# Antibody substitutions against the Plexin-B3 IPT/TIG domain

The target was an IPT/TIG domain of human Plexin-B3, a semaphorin receptor.

Target sequence: PSIDAVEPLTGPPEGGLALTILGSNLGRAFADVQYAVSVASRPCNPEPSLYRTSARIVCVTSPAPNGTTGPVRVAIKSQPPGISSQHFTYQ

Starting antibody Fv: VH: EVQLVQSGAEVKKPGESLKISCKGSGYFFEVYILGWVRQMPGKGLEWMGLIDPFDSKTEYSPSFQGQVTISADKSITTAYLQWSSLKASDTAMYYCARDLDLRRGAPGSWGQGTLVTVSS VL: DIVMTQTPLSSPVTLGQPASISCRSSQSLLHSDGKTYLSWLQQRPGQPPRLLIYEVSKRASGVPDRFSGSGAGTDFTLKISRVEAEDVGVYYCMQTLQRPLTFGGGTKVEIK

The predicted pose of the binder on its target:
């Protein structure tokens, strides 16, 4: 997987933000990505109706302490993980 | 700043066609779902449907399926709501709103509204 | 479709006094993810709607803490602890559990 863009780059510590990940090789089916996404080392739960094969994952952020920051990670089985160059910050 | 700017008020007769617009700015237009809401005079809100500008995929409320067409042109960051043949019962205020879909936790931005008046 | 029923239809309130608005859904709004998908919108006169509360009790960005939401299952309440002049308008509950999204009929809050 390769991550080209993450939008937005900040969101509330309470979670529940829809986060868009654009890229390439982001899975061949939703089942590949259902549990594959983390944001600042916290789960981000993908939305199946907004998944676009290989190209886009939309996921809902989990809660994290205010100020938590880190990359988006897409870890598909048997592949090197995609890691965003942009960091997401809970704030 | 996220902005949704809708086209101006319309006065039409039954049987005429109409296409109203919602232009987004201040964000990546194709990344966010955009929904449409009807508010008939003196009435509440009704969800009409949505479009995903990424691939123009639409979903309609059953009450509006076949009654209107939702479309988008991401090259000009604009979504549309379109009638082929207006009825007097289409008289209403129409709003576009970002992220008006299932299980959204963040507030959406709303357009200012487009008043459509259809009278014989 | 999930039917949303609001009471009262109108709530005239003295400035500085509390207001309470009820919303009932025809079925539980609890999702298998453990969250309850009930939102509250405010529509001031002549303006588009604005999100106040989502997931029953979470305030949207920029919403004053005098607004609070509560409830579970099918029975929900929006409270304004001290009504201000800017709070005049119509309030709608909305469910986002399933399509079509559906709204309550609205509750008008006005100063008496």
């Amino acid at each position: 997987p390769s991550i080209d863009a993450v939008e937005p780059l900040t969101g509330p510590p309470e979670g529940g933000l829809a986060l868009t990940i654009l890229g390439s090789n982001l899975g061949r089916a939703f089942a590949d990505v259902q549990y594959a996404v983390s944001v600042a080392s916290r789960p981000c739960n993908p939305e199946p109706s907004l998944y676009r094969t290989s190209a886009r994952i939309v996921c809902v952020t989990s809660p994290a302490p205010n100020g938590t920051t880190g990359p988006v990670r897409v870890a598909i089985k048997s592949q090197p993980p995609g890691i965003s160059s942009q960091h997401f910050t809970y704030q | 700043e996220v902005q949704l700017v809708q086209s101006g008020a319309e006065v039409k007769k039954p049987g005429e066609s109409l296409k109203i617009s919602c232009k987004g700015s201040g964000y990546f237009f194709e990344v966010y779902i955009l929904g449409w809401v009807r508010q008939m005079p003196g009435k509440g809100l009704e969800w009409m449907g949505l479009i995903d500008p990424f691939d123009s995929k639409t979903e309609y409320s059953p009450s509006f399926q076949g009654q209107v067409t939702i479309s988008a042109d991401k090259s000009i960051t604009t979504a549309y709501l379109q009638w082929s043949s207006l009825k007097a019962s289409d008289t209403a205020m129409y709003y576009c709103a970002r992220d008006l879909d299932l299980r959204r936790g963040a507030p959406g931005s709303w357009g200012q509204g487009t008043l459509v008046t259809v009278s014989s | 479709d999930i039917v949303m029923t609001q009471t009262p239809l109108s709530s005239p309130v003295t400035l500085g006094q509390p207001a309470s608005i009820s919303c009932r859904s025809s079925q539980s709004l609890l999702h298998s993810d453990g969250k309850t998908y009930l939102s509250w919108l405010q529509q001031r006169p002549g303006q588009p709607p604005r999100l106040l509360i989502y997931e029953v009790s979470k305030r949207a960005s920029g919403v004053p803490d005098r607004f609070s939401g509560s409830g579970a299952g099918t029975d929900f309440t929006l409270k304004i602890s001290r009504v201000e002049a800017e709070d005049v308008g119509v309030y709608y509950c909305m469910q986002t559990l399933q399509r079509p999204l559906t709204f309550g009929g609205g509750t008008k809050v006005e100063i008496k």

The site lay mostly on strands, which carried G16, A18, T20, L22 and A55 along with the charged E7 and R56. Loops contributed E47 and R52, and a helix contributed L50.

Antibody residues are prefixed H: for the heavy chain and L: for the light, and are numbered sequentially along each chain. Target residues have no prefix. All structures and binding effects here were computed, not measured.

1. The H:A106->E substitution, in CDR-H3, seemed to do nothing for predicted binding. Neither the starting design nor this mutant could be placed reliably on the target, so the new carboxylate could not be assigned a partner. The starting design was kept.

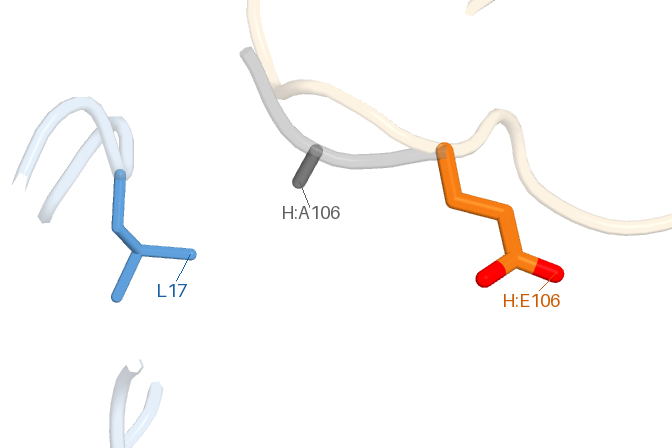
H:A106->E is shown with target L17, the old side chain in gray, the new one in orange and the target in blue. Throughout, dashed lines are the polar contacts of just the one model drawn; the text follows the consensus of the predictions, so the two can differ.

2. Once H:V31->R was introduced in CDR-H1, the predicted interaction weakened. A long, charged side chain may have suited this position less than compact valine, but there was no dependable pose to check that against.

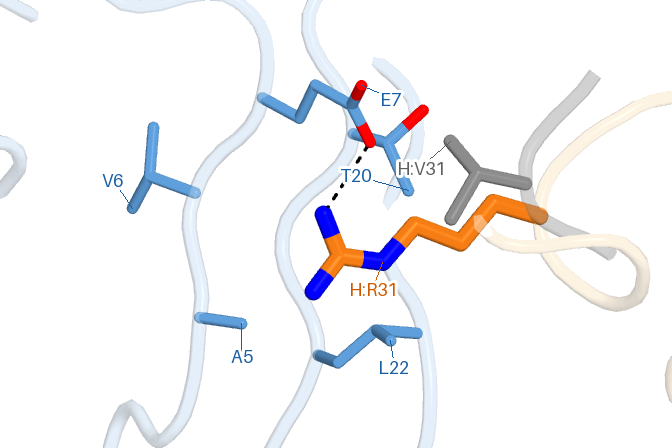
H:V31->R is shown with target A5, V6, E7, T20 and L22.

3. In predicted binding, H:V31->T + H:Y32->V + H:D52->E was inferior to the starting design. It added a hydroxyl and removed an aromatic ring in CDR-H1, and lengthened an acid in CDR-H2. The pose remained uncertain, and no one substitution could be blamed.

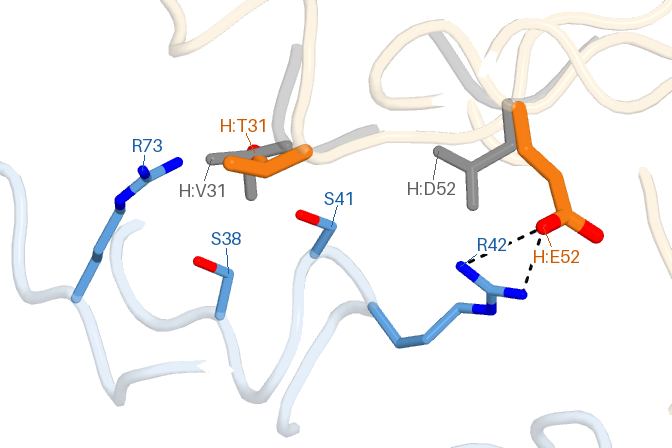
H:V31->T and H:D52->E appear with target S38, S41, R42 and R73, the old binder laid onto the new pose.

4. H:R104->I was best read as a probable downgrade to predicted binding. It traded a positive charge in CDR-H3 for a branched hydrocarbon, with no trustworthy contacts to explain the result.

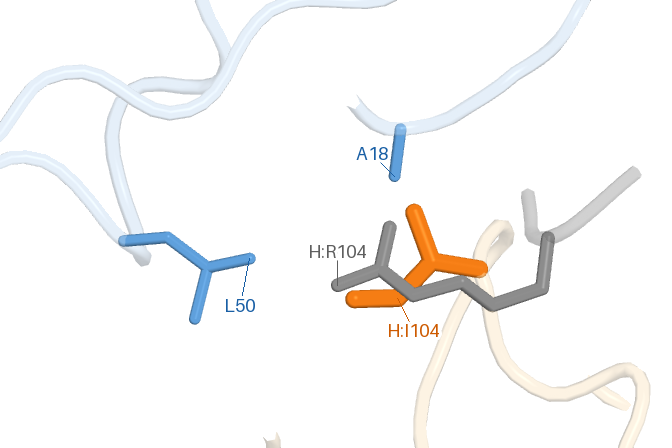
H:R104->I is shown with target A18 and L50.

5. In the modelled complex, the H:V31->L mutant bound less favorably than the starting design. Its placement was again unsettled. Since leucine and arginine had both fared worse than valine, size was a plausible common cause.

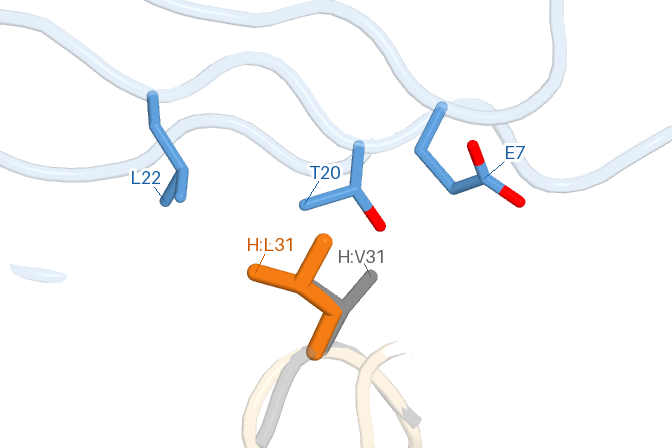
H:V31->L is drawn with target E7, T20 and L22.

6. The H:R103->N substitution seemed to hurt predicted binding. A short, neutral amide replaced a long cation in CDR-H3, but neither pose was firm enough to say why that mattered. The starting design remained the best so far.

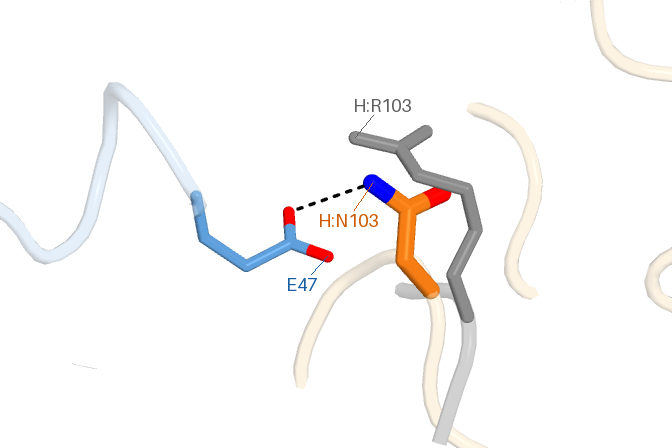
H:R103->N is shown with target E47.

7. With H:F28->I + H:V31->A + H:R103->L introduced, the predicted interaction strengthened, and the antibody took up a well-defined pose. H:I28 lay against E7 and H:A31 against T20, each also making a backbone hydrogen bond to its partner. H:L103 rested on E47. Smaller nonpolar side chains may have let both loops settle onto the target, though their contributions could not be separated. All three were carried forward.

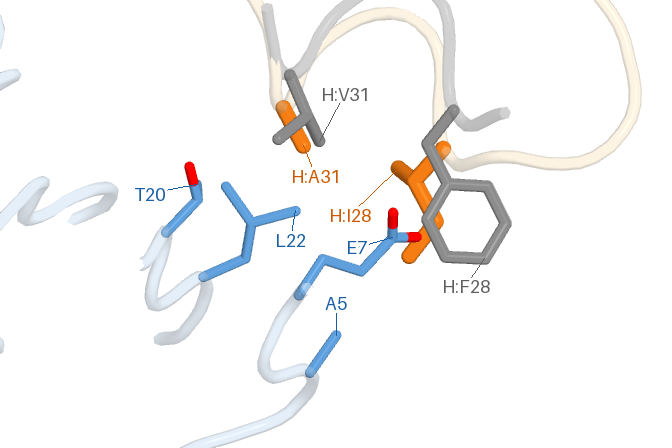
H:V31->A and H:F28->I appear with target A5, E7, T20 and L22.

8. For modelled binding, H:Y32->H left the antibody inferior to the best design so far. The CDR-H1 tyrosine had both hydrogen-bonded to E7 and packed against it. Histidine kept only the hydrogen bond, and H:I28 shifted from E7 to L22. This suggested that the larger ring mattered as well as the polar group.

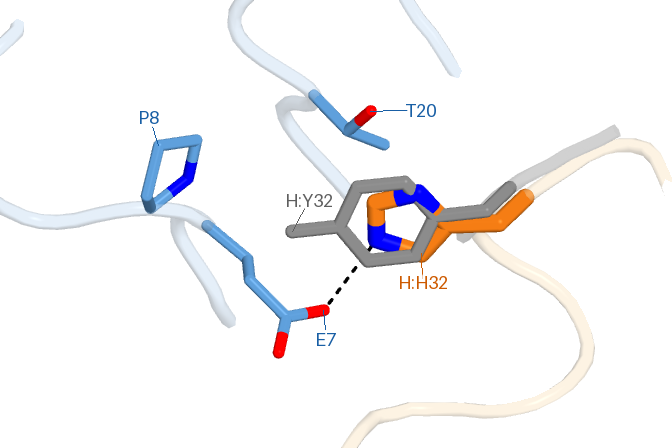
H:Y32->H is shown with target E7, P8 and T20.

9. H:Y27->D + H:Y32->V + H:L103->H amounted to a predicted downgrade. In CDR-H1, H:D27 lost the tyrosine's glancing contact with E7, while H:V32 gave up the hydrogen bond and only brushed that glutamate. H:H103 merely grazed E47. A new salt bridge from H:R98 to E7, with packing of H:I28 on L22 and H:R104 on L50, apparently did not compensate.

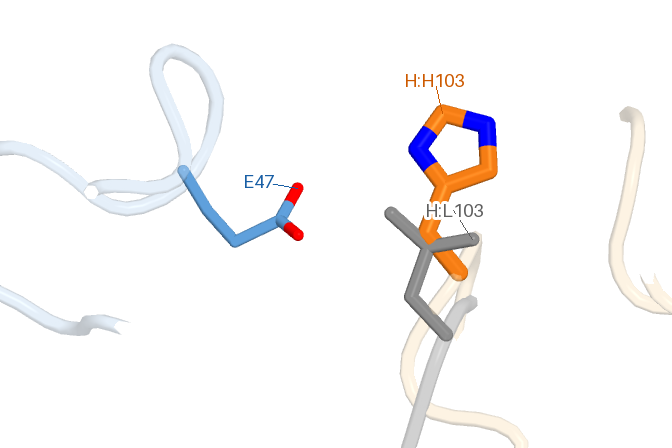
H:L103->H is drawn with target E47.

10. In the computed complex, the H:I33->Y mutant bound far more favorably than the best design so far, and replaced it. The contacts did not readily explain so large a gain. Isoleucine at this CDR-H1 position had packed against L50, which tyrosine hardly reached, and H:A31 lost its backbone hydrogen bond to T20. However, H:L102 now lay against L50, so the ring may have acted indirectly by positioning CDR-H3.

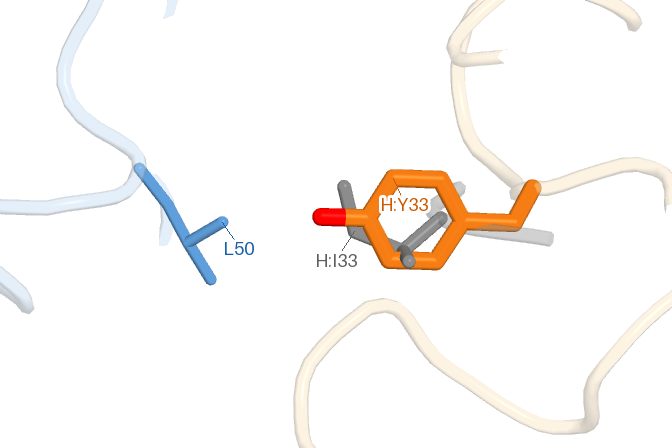
H:I33->Y is shown with target L50.

11. H:Y32->D + H:D52->Q + H:F54->M seemed to hurt predicted binding badly, and the pose became uncertain. Previously H:Y32 had held E7, H:D52 had formed salt bridges with R52 and R56, and H:F54 had nestled among L22, R52, A55 and R56. The mutant put an acid where E7 could repel it, neutralized the arginines' partner and swapped a flat ring for a flexible chain. Any of these could have contributed.

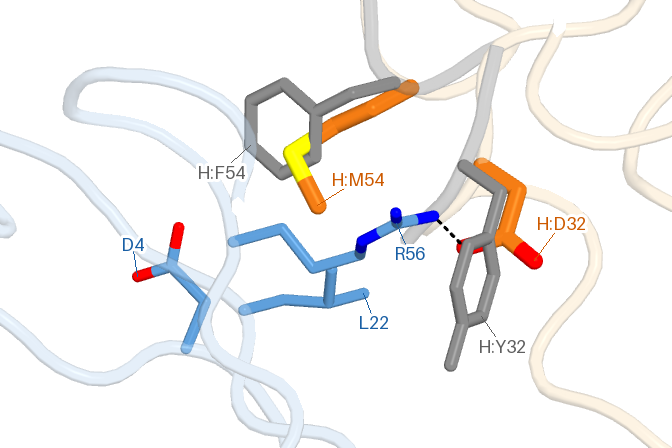
H:F54->M and H:Y32->D appear with target D4, L22 and R56, the old binder laid onto the new pose.

12. Once H:A31->V + H:K57->E + L:H31->Y was introduced, the predicted interaction stayed about the same. H:V31 kept alanine's contacts with E7 and T20 and added L22, which H:E30 now also reached. In CDR-H2, H:E57 formed a salt bridge with R52, where lysine had lacked a steady partner. Neither histidine nor tyrosine at L:31, in CDR-L1, engaged the target consistently. The extra contacts brought no net gain, and the mutant was not carried forward.

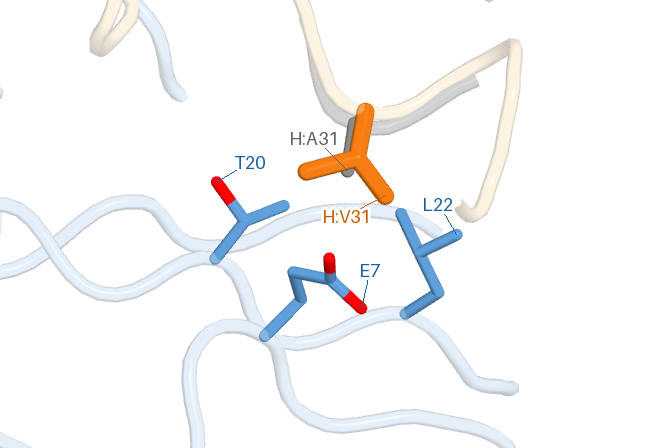
H:A31->V is drawn with target E7, T20 and L22.

13. In terms of predicted binding, H:A31->N made the antibody far inferior to the best design so far. Asparagine touched T20 and L22 and exchanged alanine's packing on E7 for a hydrogen bond. L:K35 gained contact with G16, but H:I28 came off E7 and H:F54 came off L22. The larger, polar side chain presumably disturbed its neighbors, and partly burying an amide may have cost more than the hydrogen bond repaid.

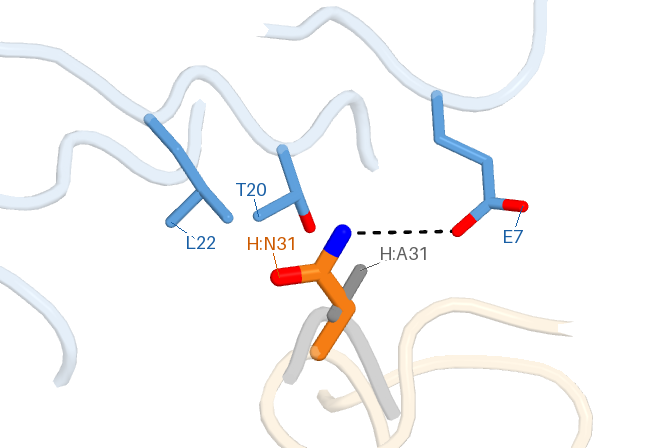
H:A31->N is shown with target E7, T20 and L22.

14. H:F54->T, in CDR-H2, came out as a large downgrade to computed binding. Threonine still met R52 and R56, and even hydrogen-bonded to R56, but it lost L22 and A55. New contacts from H:E30 to L22 and H:L102 to R56 did not make up for it. The phenyl ring's value probably lay in spanning both the nonpolar patch and the arginines.

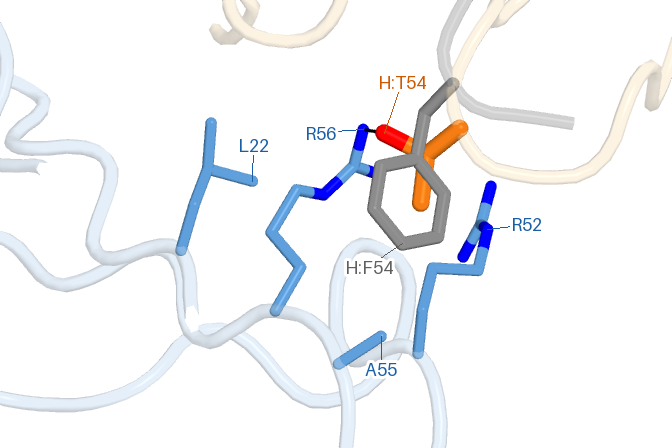
H:F54->T is shown with target L22, R52, A55 and R56.

15. In the modelled complex, the L:A60->F mutant bound about as favorably as the best design so far, and was not kept. Neither side chain at this CDR-L2 position made lasting contact with the target, which likely explained the indifference. H:I28 gained a backbone hydrogen bond to E7, to no evident benefit.

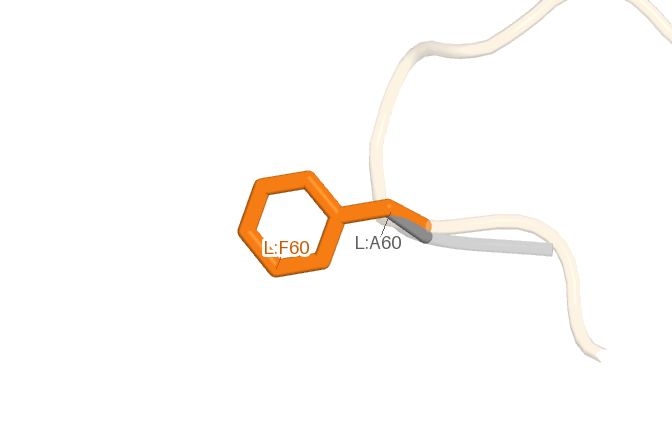
L:A60->F is shown with no target residue close enough to draw.

16. The H:A31->V substitution alone seemed to help predicted binding slightly, and was kept. Valine preserved the packing on E7 and T20 and extended it to L22, which H:E30 also contacted. Its two extra methyl groups plausibly filled a little spare room. This restored the starting residue, suggesting that alanine had not driven the gain in mutant 7, although the surrounding sequence had since changed.

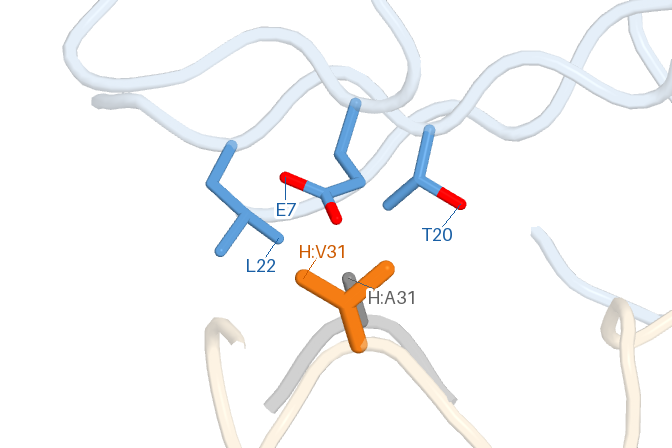
H:A31->V appears with target E7, T20 and L22.

Mutant 16 was the best design overall. It differed from the start by H:F28->I + H:I33->Y + H:R103->L, had a confidently modelled interface and was predicted to bind far better.

Final sequence: VH: EVQLVQSGAEVKKPGESLKISCKGSGYIFEVYYLGWVRQMPGKGLEWMGLIDPFDSKTEYSPSFQGQVTISADKSITTAYLQWSSLKASDTAMYYCARDLDLLRGAPGSWGQGTLVTVSS VL: DIVMTQTPLSSPVTLGQPASISCRSSQSLLHSDGKTYLSWLQQRPGQPPRLLIYEVSKRASGVPDRFSGSGAGTDFTLKISRVEAEDVGVYYCMQTLQRPLTFGGGTKVEIK

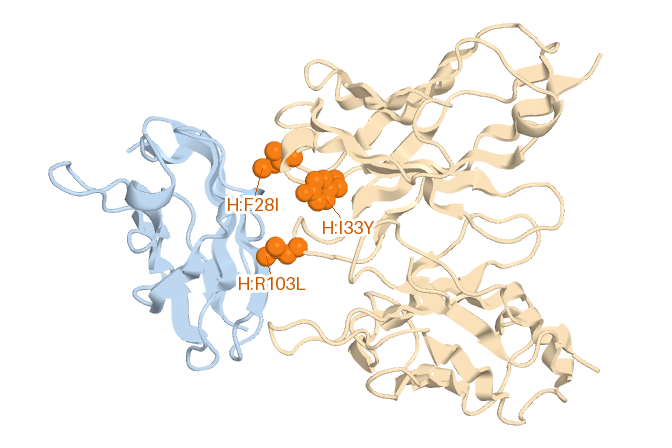
The whole final complex is shown with the target in pale blue, the antibody in pale orange and the side chains that differ from the start as orange spheres.

The predictions favored an interface carried by the heavy chain. In CDR-H1 they preferred tyrosine at H:32, both packing against E7 and hydrogen-bonding to it, with H:I28 alongside. At H:31 they favored a compact nonpolar residue over E7, T20 and L22, valine slightly more than alanine. Tyrosine was strongly preferred to isoleucine at H:33, despite little direct contact.

In CDR-H2, the favored design set an aromatic ring at H:54 across L22, R52, A55 and R56. Acids met the arginines, H:D52 pairing with both and H:D55 with R52, though neither was tested alone. In CDR-H3, H:L102 and H:L103 covered L50, with H:L103 also reaching E47 and joining H:D101 on A18. The light chain contributed only L:K35, against G16 and its backbone.

The predictions argued against long or polar side chains at H:31 and smaller replacements for the rings at H:32 and H:54. At these positions they favored keeping the packing intact, even when a substitute offered a hydrogen bond.